User: The target is a helix-turn-helix conjugative transposon-like domain-containing protein from Thermohalobacteraceae, possibly just one domain of it. The binder is a nanobody, numbered sequentially along its chain.

Target: MDDKLIKELFQSAKKGNEKALEQLLIIFNPIIYKNSYINGEFDEDCYQELRIKLIDCIKNFKFNGITSVYDYLNI

Starting nanobody: QVQLVESGGGLVQSGDSLRLSCTASGRISSSTTMGWYRQAPGKRRELVADIDSIGVTLYADSVKGRFTISRDNTKDTVYLQMNSLKPEDTAVYYCNAFLILSAGRYWGKGTQVTVSS

Predicted structure:
Amino acid sequence: MDDKLIKELFQSAKKGNEKALEQLLIIFNPIIYKNSYINGEFDEDCYQELRIKLIDCIKNFKFNGITSVYDYLNI
Amino acid sequence: QVQLVESGGGLVQSGDSLRLSCTASGRISSSTTMGWYRQAPGKRRELVADIDSIGVTLYADSVKGRFTISRDNTKDTVYLQMNSLKPEDTAVYYCNAFLILSAGRYWGKGTQVTVSS
Repeated sequence: MDDKLIKELFQSAKKGNEKALEQLLIIFNPIIYKNSYINGEFDEDCYQELRIKLIDCIKNFKFNGITSVYDYLNI
Repeated sequence: QVQLVESGGGLVQSGDSLRLSCTASGRISSSTTMGWYRQAPGKRRELVADIDSIGVTLYADSVKGRFTISRDNTKDTVYLQMNSLKPEDTAVYYCNAFLILSAGRYWGKGTQVTVSS
């Protein structure tokens, strides 16, 4: 995962670029799905909430590395 | 408002194929993830597959190699081709739309799929 590419997409999405926002969700969807298991079972509410939290992170926070995004999502 | 209408469910035998369709009405932007979920009696609703606006897919492990999700953006329609059906695939199948720009989520009423042995 290229930190520079993610930073550029993050900044573009914050400025209202819809395609950049979509690309970020596509990039993070596999790890969001992987982290949507609670007690070994898929939890739909967790999956949906993590996607919403990612959108919130992009809109409200300055990009400070991929690890900070994971920290925001608690994953 | 977005309304999702599923079709194509039914009663089939183990090993059969079935194709589900879901058409969105109302305002669907191109920045929408569409997908299929299912819920068997007494179980939680689980993701079956989703597909983004550019065709990137994600599948639950239990259906990989048997199910294929596809999308026709000109018709705002998503499909689920279900091959090699098993009794454990018996569930109500729900269409879902996740509108990325608004973080909006919309659900269809569901269509029953029953697979007898």

What does the site look like?

Advisor: It is mostly helical. Target L21, L25, I26, I52 and I55 offer hydrophobic surface, Y33, F42 and Y47 add aromatic rings, and charged or polar residues include E18, E22, N29, E41, D43, E44, Q48 and R51. All structures and binding effects here are computed, with no experimental test behind them. Each mutant is compared with the template, meaning the best design so far.

User: Binder R105, in CDR3, rests against target Q48. Is R105N a neutral change for binding?

Advisor: No, it is predicted to be beneficial, and it joins the template. Asparagine hydrogen-bonds to target Q48 and R51. A short, neutral amide probably suits the neighborhood of R51 better than another positive charge does.

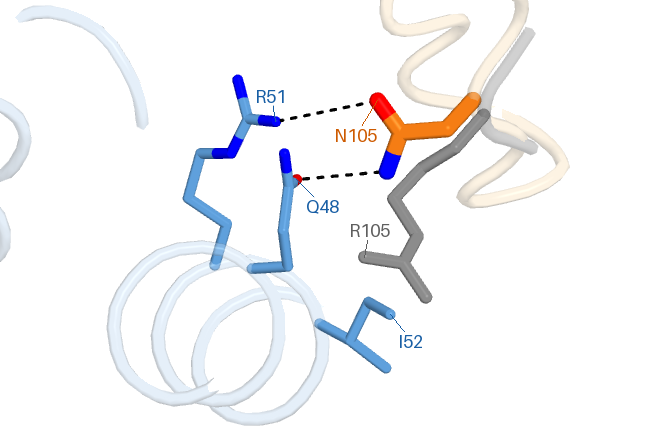
R105N beside target Q48, R51 and I52, with the old side chain gray, the new one orange and target residues blue. Only one of the repeated predictions is pictured each time, with dashes for its possible hydrogen bonds; the text follows the consensus of the predictions, so the two can differ.

User: Next come S31A in CDR1 and D52S, I54L and L58F in CDR2. S31 grazes target E18 and E22, D52 and I54 contact target I26, and L58 covers target N29, P30 and Y33. Would this mutant bind better or worse?

Advisor: Neither; the prediction is about the same, so the template stands. S52 keeps target I26 while removing a negative charge near E22. L54 adds contact with target E22, F58 loses N29, and A31 only skims E22. Gains and losses may cancel.

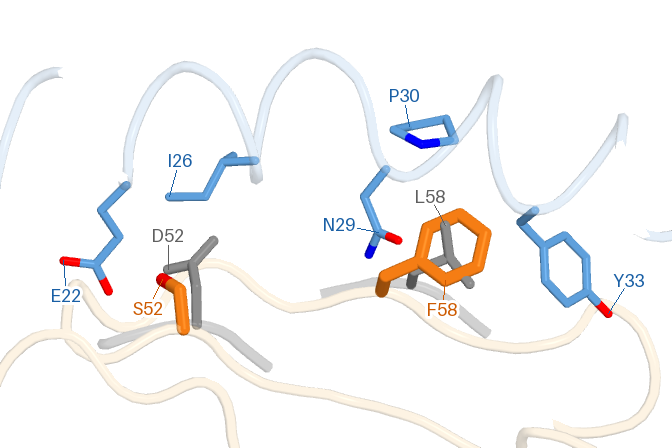
L58F and D52S with target E22, I26, N29, P30 and Y33.

User: I100, in CDR3, sits against target L21, E22 and L25. True or false: the I100G mutant binds less tightly.

Advisor: True, far less tightly by prediction, and it is dropped. No reliable bound arrangement emerges. Glycine likely leaves the target's leucines uncovered and makes the loop more flexible.

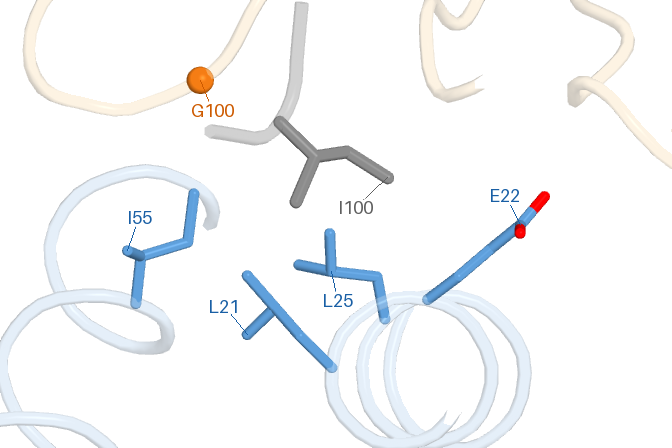
I100G with target L21, E22, L25 and I55.

User: Its neighbor L101 leans on target E18. Does L101P leave binding unchanged?

Advisor: Yes, essentially unchanged in the model, so leucine stays. Proline still meets target E18, suggesting that this contact does not need leucine's particular shape.

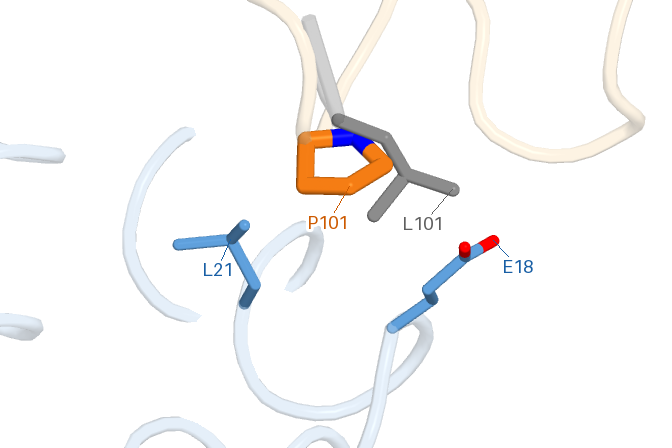
L101P with target E18 and L21.

User: Take T32R, S53E, L58T and L101I. T32, in CDR1, has no consistent partner, while S53, in CDR2, hydrogen-bonds to target E22. L58 covers target N29, P30 and Y33, and L101 meets E18. With only these differences, would binding remain the same?

Advisor: No, it is expected to fall sharply, and the set is discarded. The model cannot place this mutant with confidence. A glutamate facing target E22 could be repulsive, but no single substitution can be blamed.

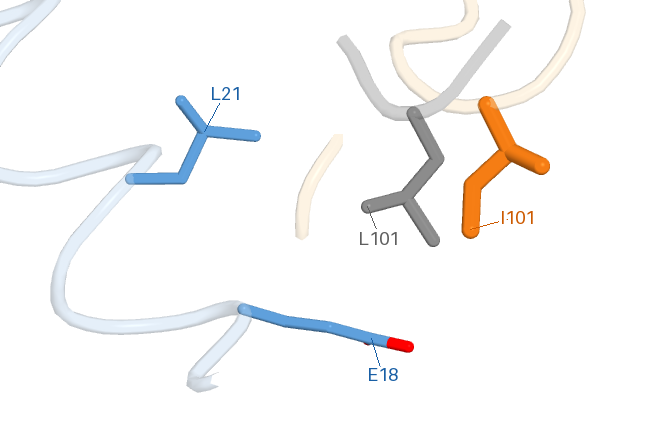
L101I near target E18 and L21, with the mutant laid onto the earlier design's pose.

User: D50, in CDR2, hydrogen-bonds to target N29 and Y47. Would D50F be worth keeping?

Advisor: No, predicted binding declines steeply, and no dependable complex is found. Phenylalanine cannot make those hydrogen bonds, and its ring may be too bulky for the space.

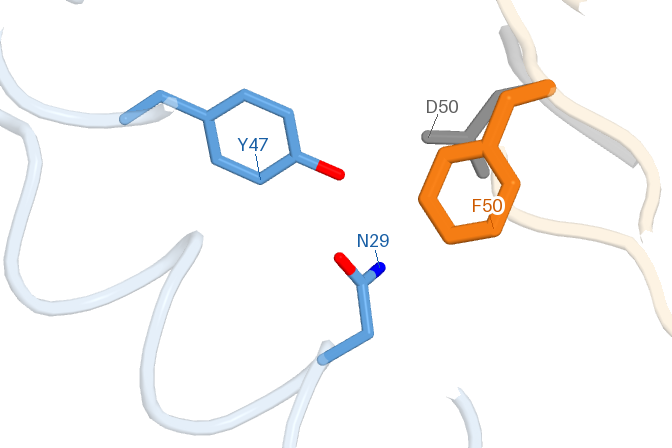
D50F with target N29 and Y47.

User: Binder D52 touches target I26 and lies close to E22. Is D52S by itself a neutral change?

Advisor: No, it is computed to be beneficial and is carried forward. Serine keeps the contact with target I26, probably while relieving repulsion from E22. Framework R44 also gains a salt bridge to target E41. The earlier mutant containing D52S showed no gain, so its other substitutions may have offset this one.

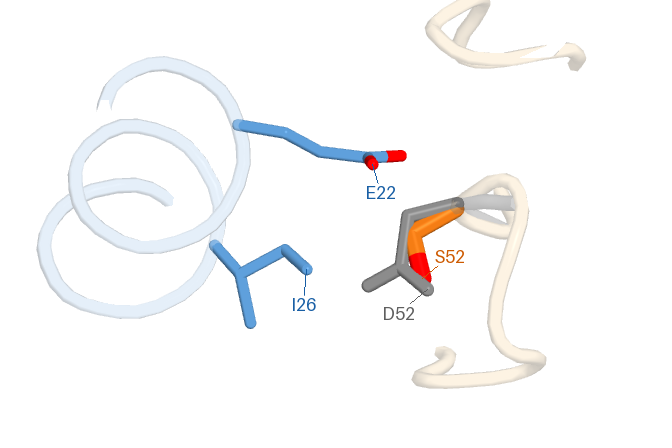
D52S with target E22 and I26.

User: Consider D50H, S53R, L58T and Y59N, all in CDR2. D50 bonds to target N29 and Y47, and S53 to E22. L58 covers target N29, P30 and Y33, and Y59 brushes Y33. Would binding be better or worse?

Advisor: Much worse in the prediction, so none is kept. R53 forms a salt bridge with target E22, H50 bonds to Y47, and T58 bonds to N29. Binder L101 and A103 also reach target K59 and I52, respectively. However, positions 58 and 59 let go of the target's P30 and Y33 patch, and binder R44 loses target E41. Those losses may outweigh the attractive new charge pair.

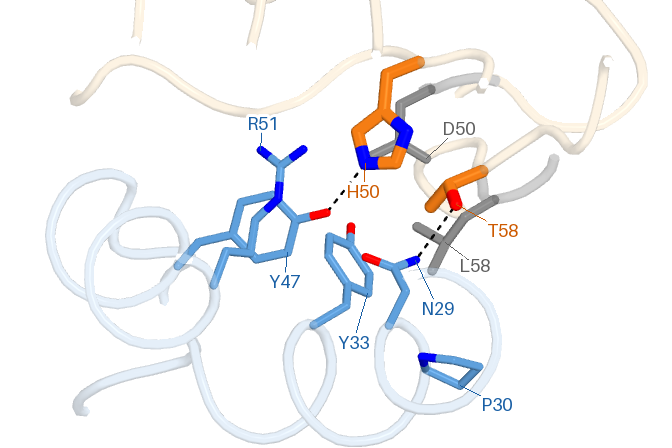
D50H and L58T with target N29, P30, Y33, Y47 and R51.

User: Now S53T, L58D, Y59F and F98D. The first three positions meet target E22 and the patch around Y33, as before. F98, in CDR3, lies against target R51, I52 and I55. True or false: this mutant binds less tightly.

Advisor: True, modeled binding is far weaker, with no trustworthy pose, and the template stays. Putting charges at two hydrophobic contacts is a plausible cause, though their effects cannot be separated here.

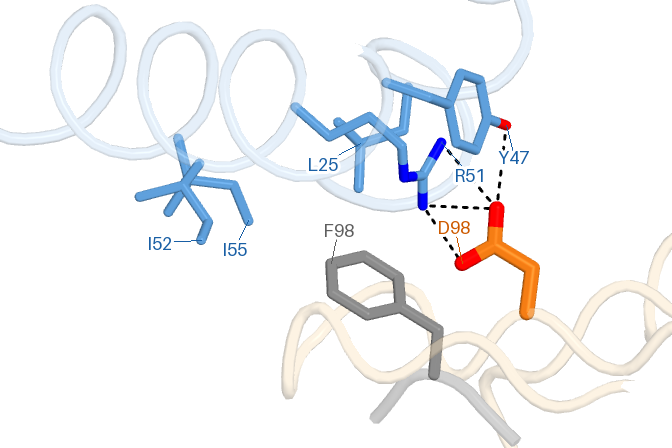
F98D with target L25, Y47, R51, I52 and I55.

User: Back to binder I100, against target L21, E22 and L25. Does I100L leave binding unchanged?

Advisor: Yes, the estimate is about the same, and it is not adopted. Leucine covers the same residues. Binder Y37, L101 and A103 pick up target Y47, K59 and I52, respectively, without a clear benefit. Set beside glycine, this suggests that hydrophobic bulk matters more than branching.

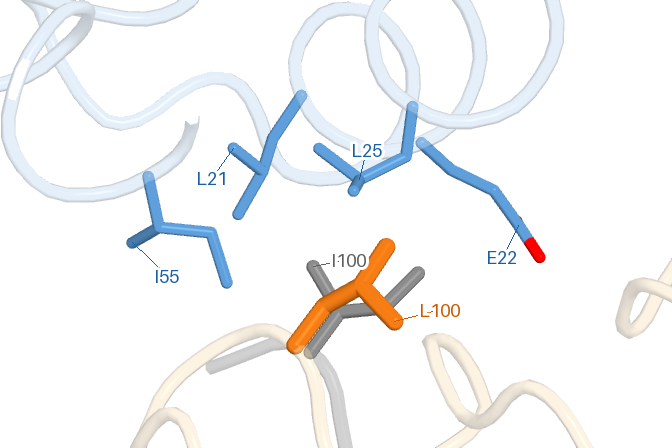
I100L with target L21, E22, L25 and I55.

User: Binder F98 contacts target R51, I52 and I55. If F98Q were the only difference, would binding remain the same?

Advisor: No, it is predicted to decrease, so phenylalanine stays. Glutamine hydrogen-bonds to target Q48 and R51 but gives up both isoleucines. Binder N105 loses its bond to target Q48, while Y37 gains target F42. The polar contacts appear to be a poor trade for hydrophobic packing.

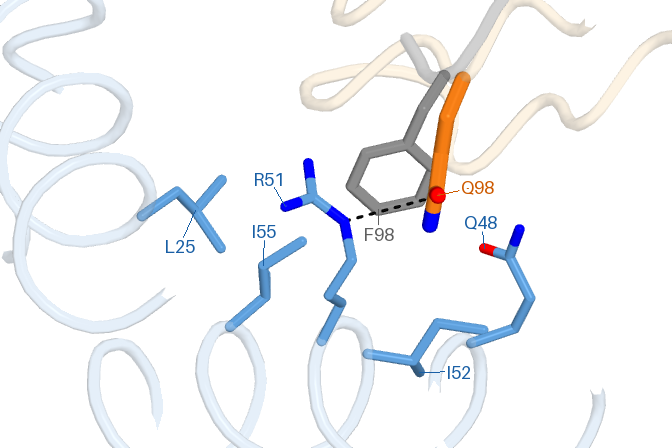
F98Q with target L25, Q48, R51, I52 and I55.

User: Binder S31 hydrogen-bonds to target E18, and S52 touches target I26. L58 covers target N29, P30 and Y33, and Y59 skims Y33. Would S31H, S52A, L58Q and Y59H together be worth keeping?

Advisor: No, computed binding declines. H31 contacts target E18 and K19 and bonds to E22, while A52 keeps I26. Q58 retains target Y33 and bonds to Y47 but leaves N29 and P30, and H59 has no stable partner. Poorer coverage of that patch may contribute, though nothing isolates it.

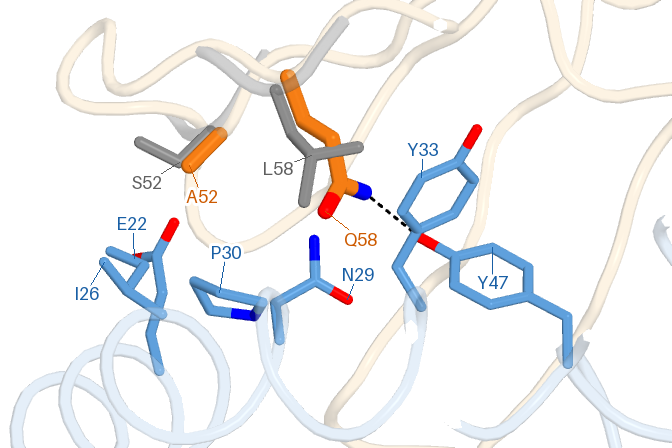
L58Q and S52A with target E22, I26, N29, P30, Y33 and Y47.

User: Next are T33I, D50T, I100L and G104E. Binder T33, in CDR1, hardly reaches target R51, and D50 bonds to target N29 and Y47. I100 meets target L21, E22 and L25, while G104, in CDR3, has no regular contact. Is the combination neutral?

Advisor: No, it is predicted to be beneficial, and all four enter the template. I33 packs against target L25, and L100 extends its coverage to I55. T50 keeps the bond to target N29 but not Y47, and E104 has no steady partner. Binder A103 settles against target I52 and I55, and L101's backbone bonds to target K59. Fuller hydrophobic coverage is a likely explanation. I100L alone was neutral, and the others are not tested singly, so the credit belongs to the group.

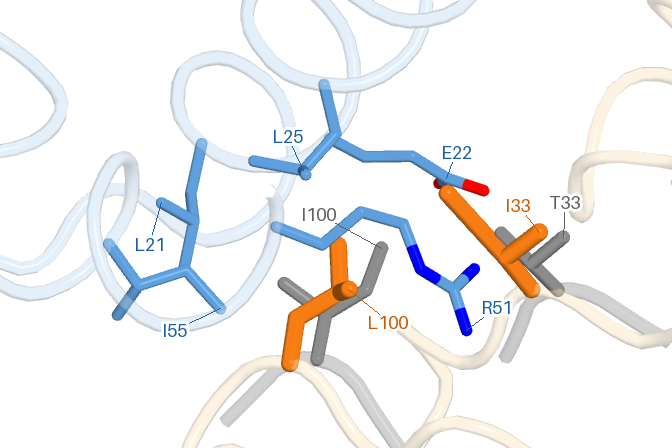
I100L and T33I with target L21, E22, L25, R51 and I55.

User: Binder F98 still rests on target R51, I52 and I55. Would F98D alone bind better or worse than this template?

Advisor: Far worse, the model predicts, and it is rejected. No convincing complex forms. Aspartate could in principle pair with target R51, but it likely loses the isoleucine packing, as glutamine did, and adds the cost of burying a charge.

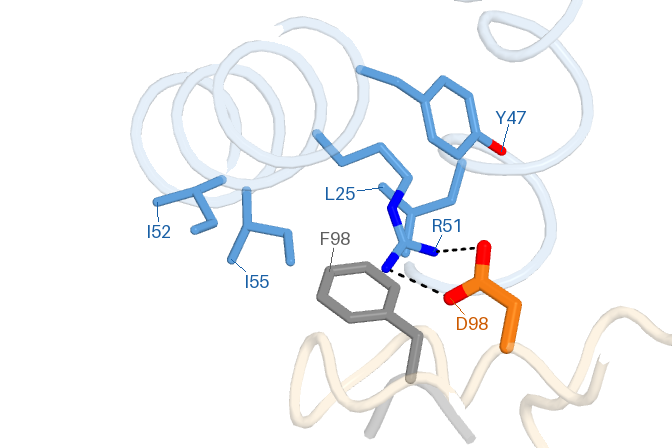
F98D with target L25, Y47, R51, I52 and I55.

User: Binder S31 touches and hydrogen-bonds to target E18. True or false: the S31N mutant binds less tightly.

Advisor: False; predicted binding is roughly equal, and serine stays. Asparagine still touches target E18 and bonds to its backbone, so one polar contact seems to stand in for another.

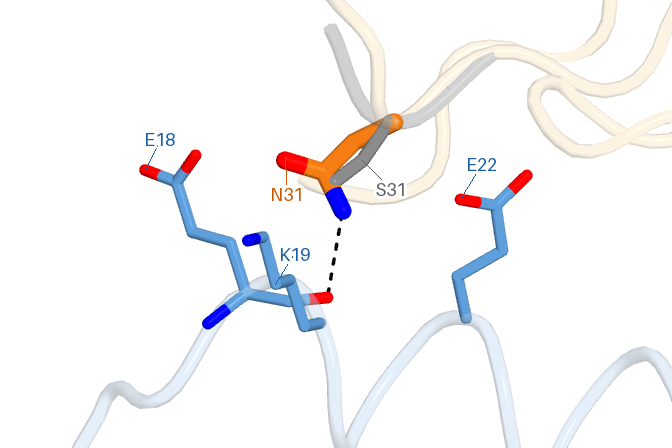
S31N with target E18, K19 and E22.

User: Binder T32 only grazes target E22. Does T32S leave binding unchanged?

Advisor: Yes, it is expected to be about unchanged, and the template stands. Serine is just as marginal against target E22, so the missing methyl group probably contributed little.

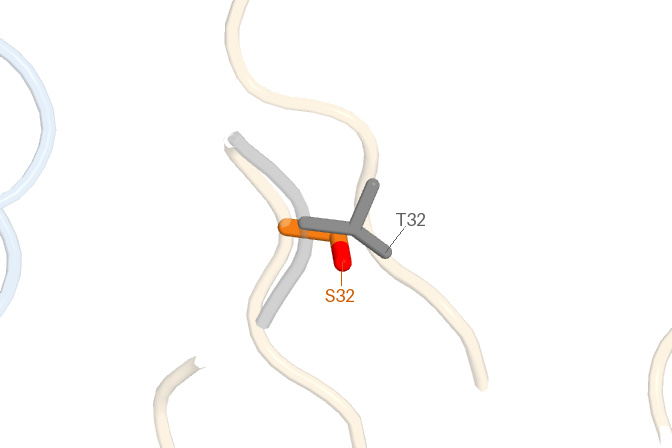
T32S, with no target residue close enough to be drawn.

User: S30, in CDR1, lightly brushes target E18 and E22. With S30Q as the only difference, would binding remain the same?

Advisor: Yes, roughly the same by prediction, so it is not kept. Glutamine only skims target E18. Binder S31 gains a backbone hydrogen bond to that residue, while L100 loses target I55. Position 30 seems too peripheral to matter much.

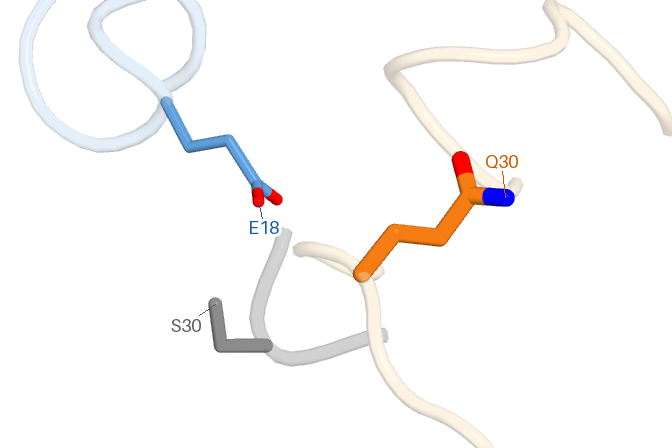
S30Q near target E18, with the old binder laid onto the new pose.

User: Which design comes out best overall?

Advisor: The one carrying T33I, D50T, D52S, I100L, G104E and R105N. It is predicted to bind far better than the starting nanobody, and its interface is modeled with confidence.

Final nanobody: QVQLVESGGGLVQSGDSLRLSCTASGRISSSTIMGWYRQAPGKRRELVATISSIGVTLYADSVKGRFTISRDNTKDTVYLQMNSLKPEDTAVYYCNAFLLLSAENYWGKGTQVTVSS

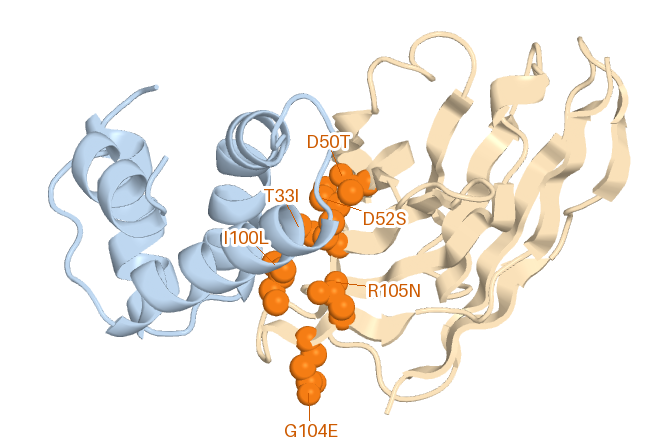
The whole final complex, with the target pale blue, the binder pale orange and side chains that differ from the start as orange spheres.

User: So what does this target want from a binder?

Advisor: The predictions favor hydrophobic coverage bordered by compact polar residues. Binder F98 belongs against target R51, I52 and I55, and isoleucine or leucine at 100 against L21 and L25, with I33 and A103 extending that surface in the best design. Binder I54 and V56 cover target I26. L58 covers target P30 and Y33, although it is only ever changed alongside other positions.

Among polar positions, the models favor a small, uncharged residue at 52 near target E22, and asparagine at 105 for target Q48 and R51. Position 50 accommodates aspartate or threonine bonding to target N29, and S53 bonds to target E22. The framework takes part too, though it is never varied: R44 and R45 pair with the target's acidic E41, D43 and E44, while Y37, L47 and W107 pack nearby. Binder positions 30, 31, 32 and 101 tolerate the single substitutions tried.

The predictions argue against glycine at 100, polar or charged replacements at 98, a bulky ring at 50 and a negative charge beside target E22. New hydrogen bonds or salt bridges are not expected to help here when they come at the cost of hydrophobic packing.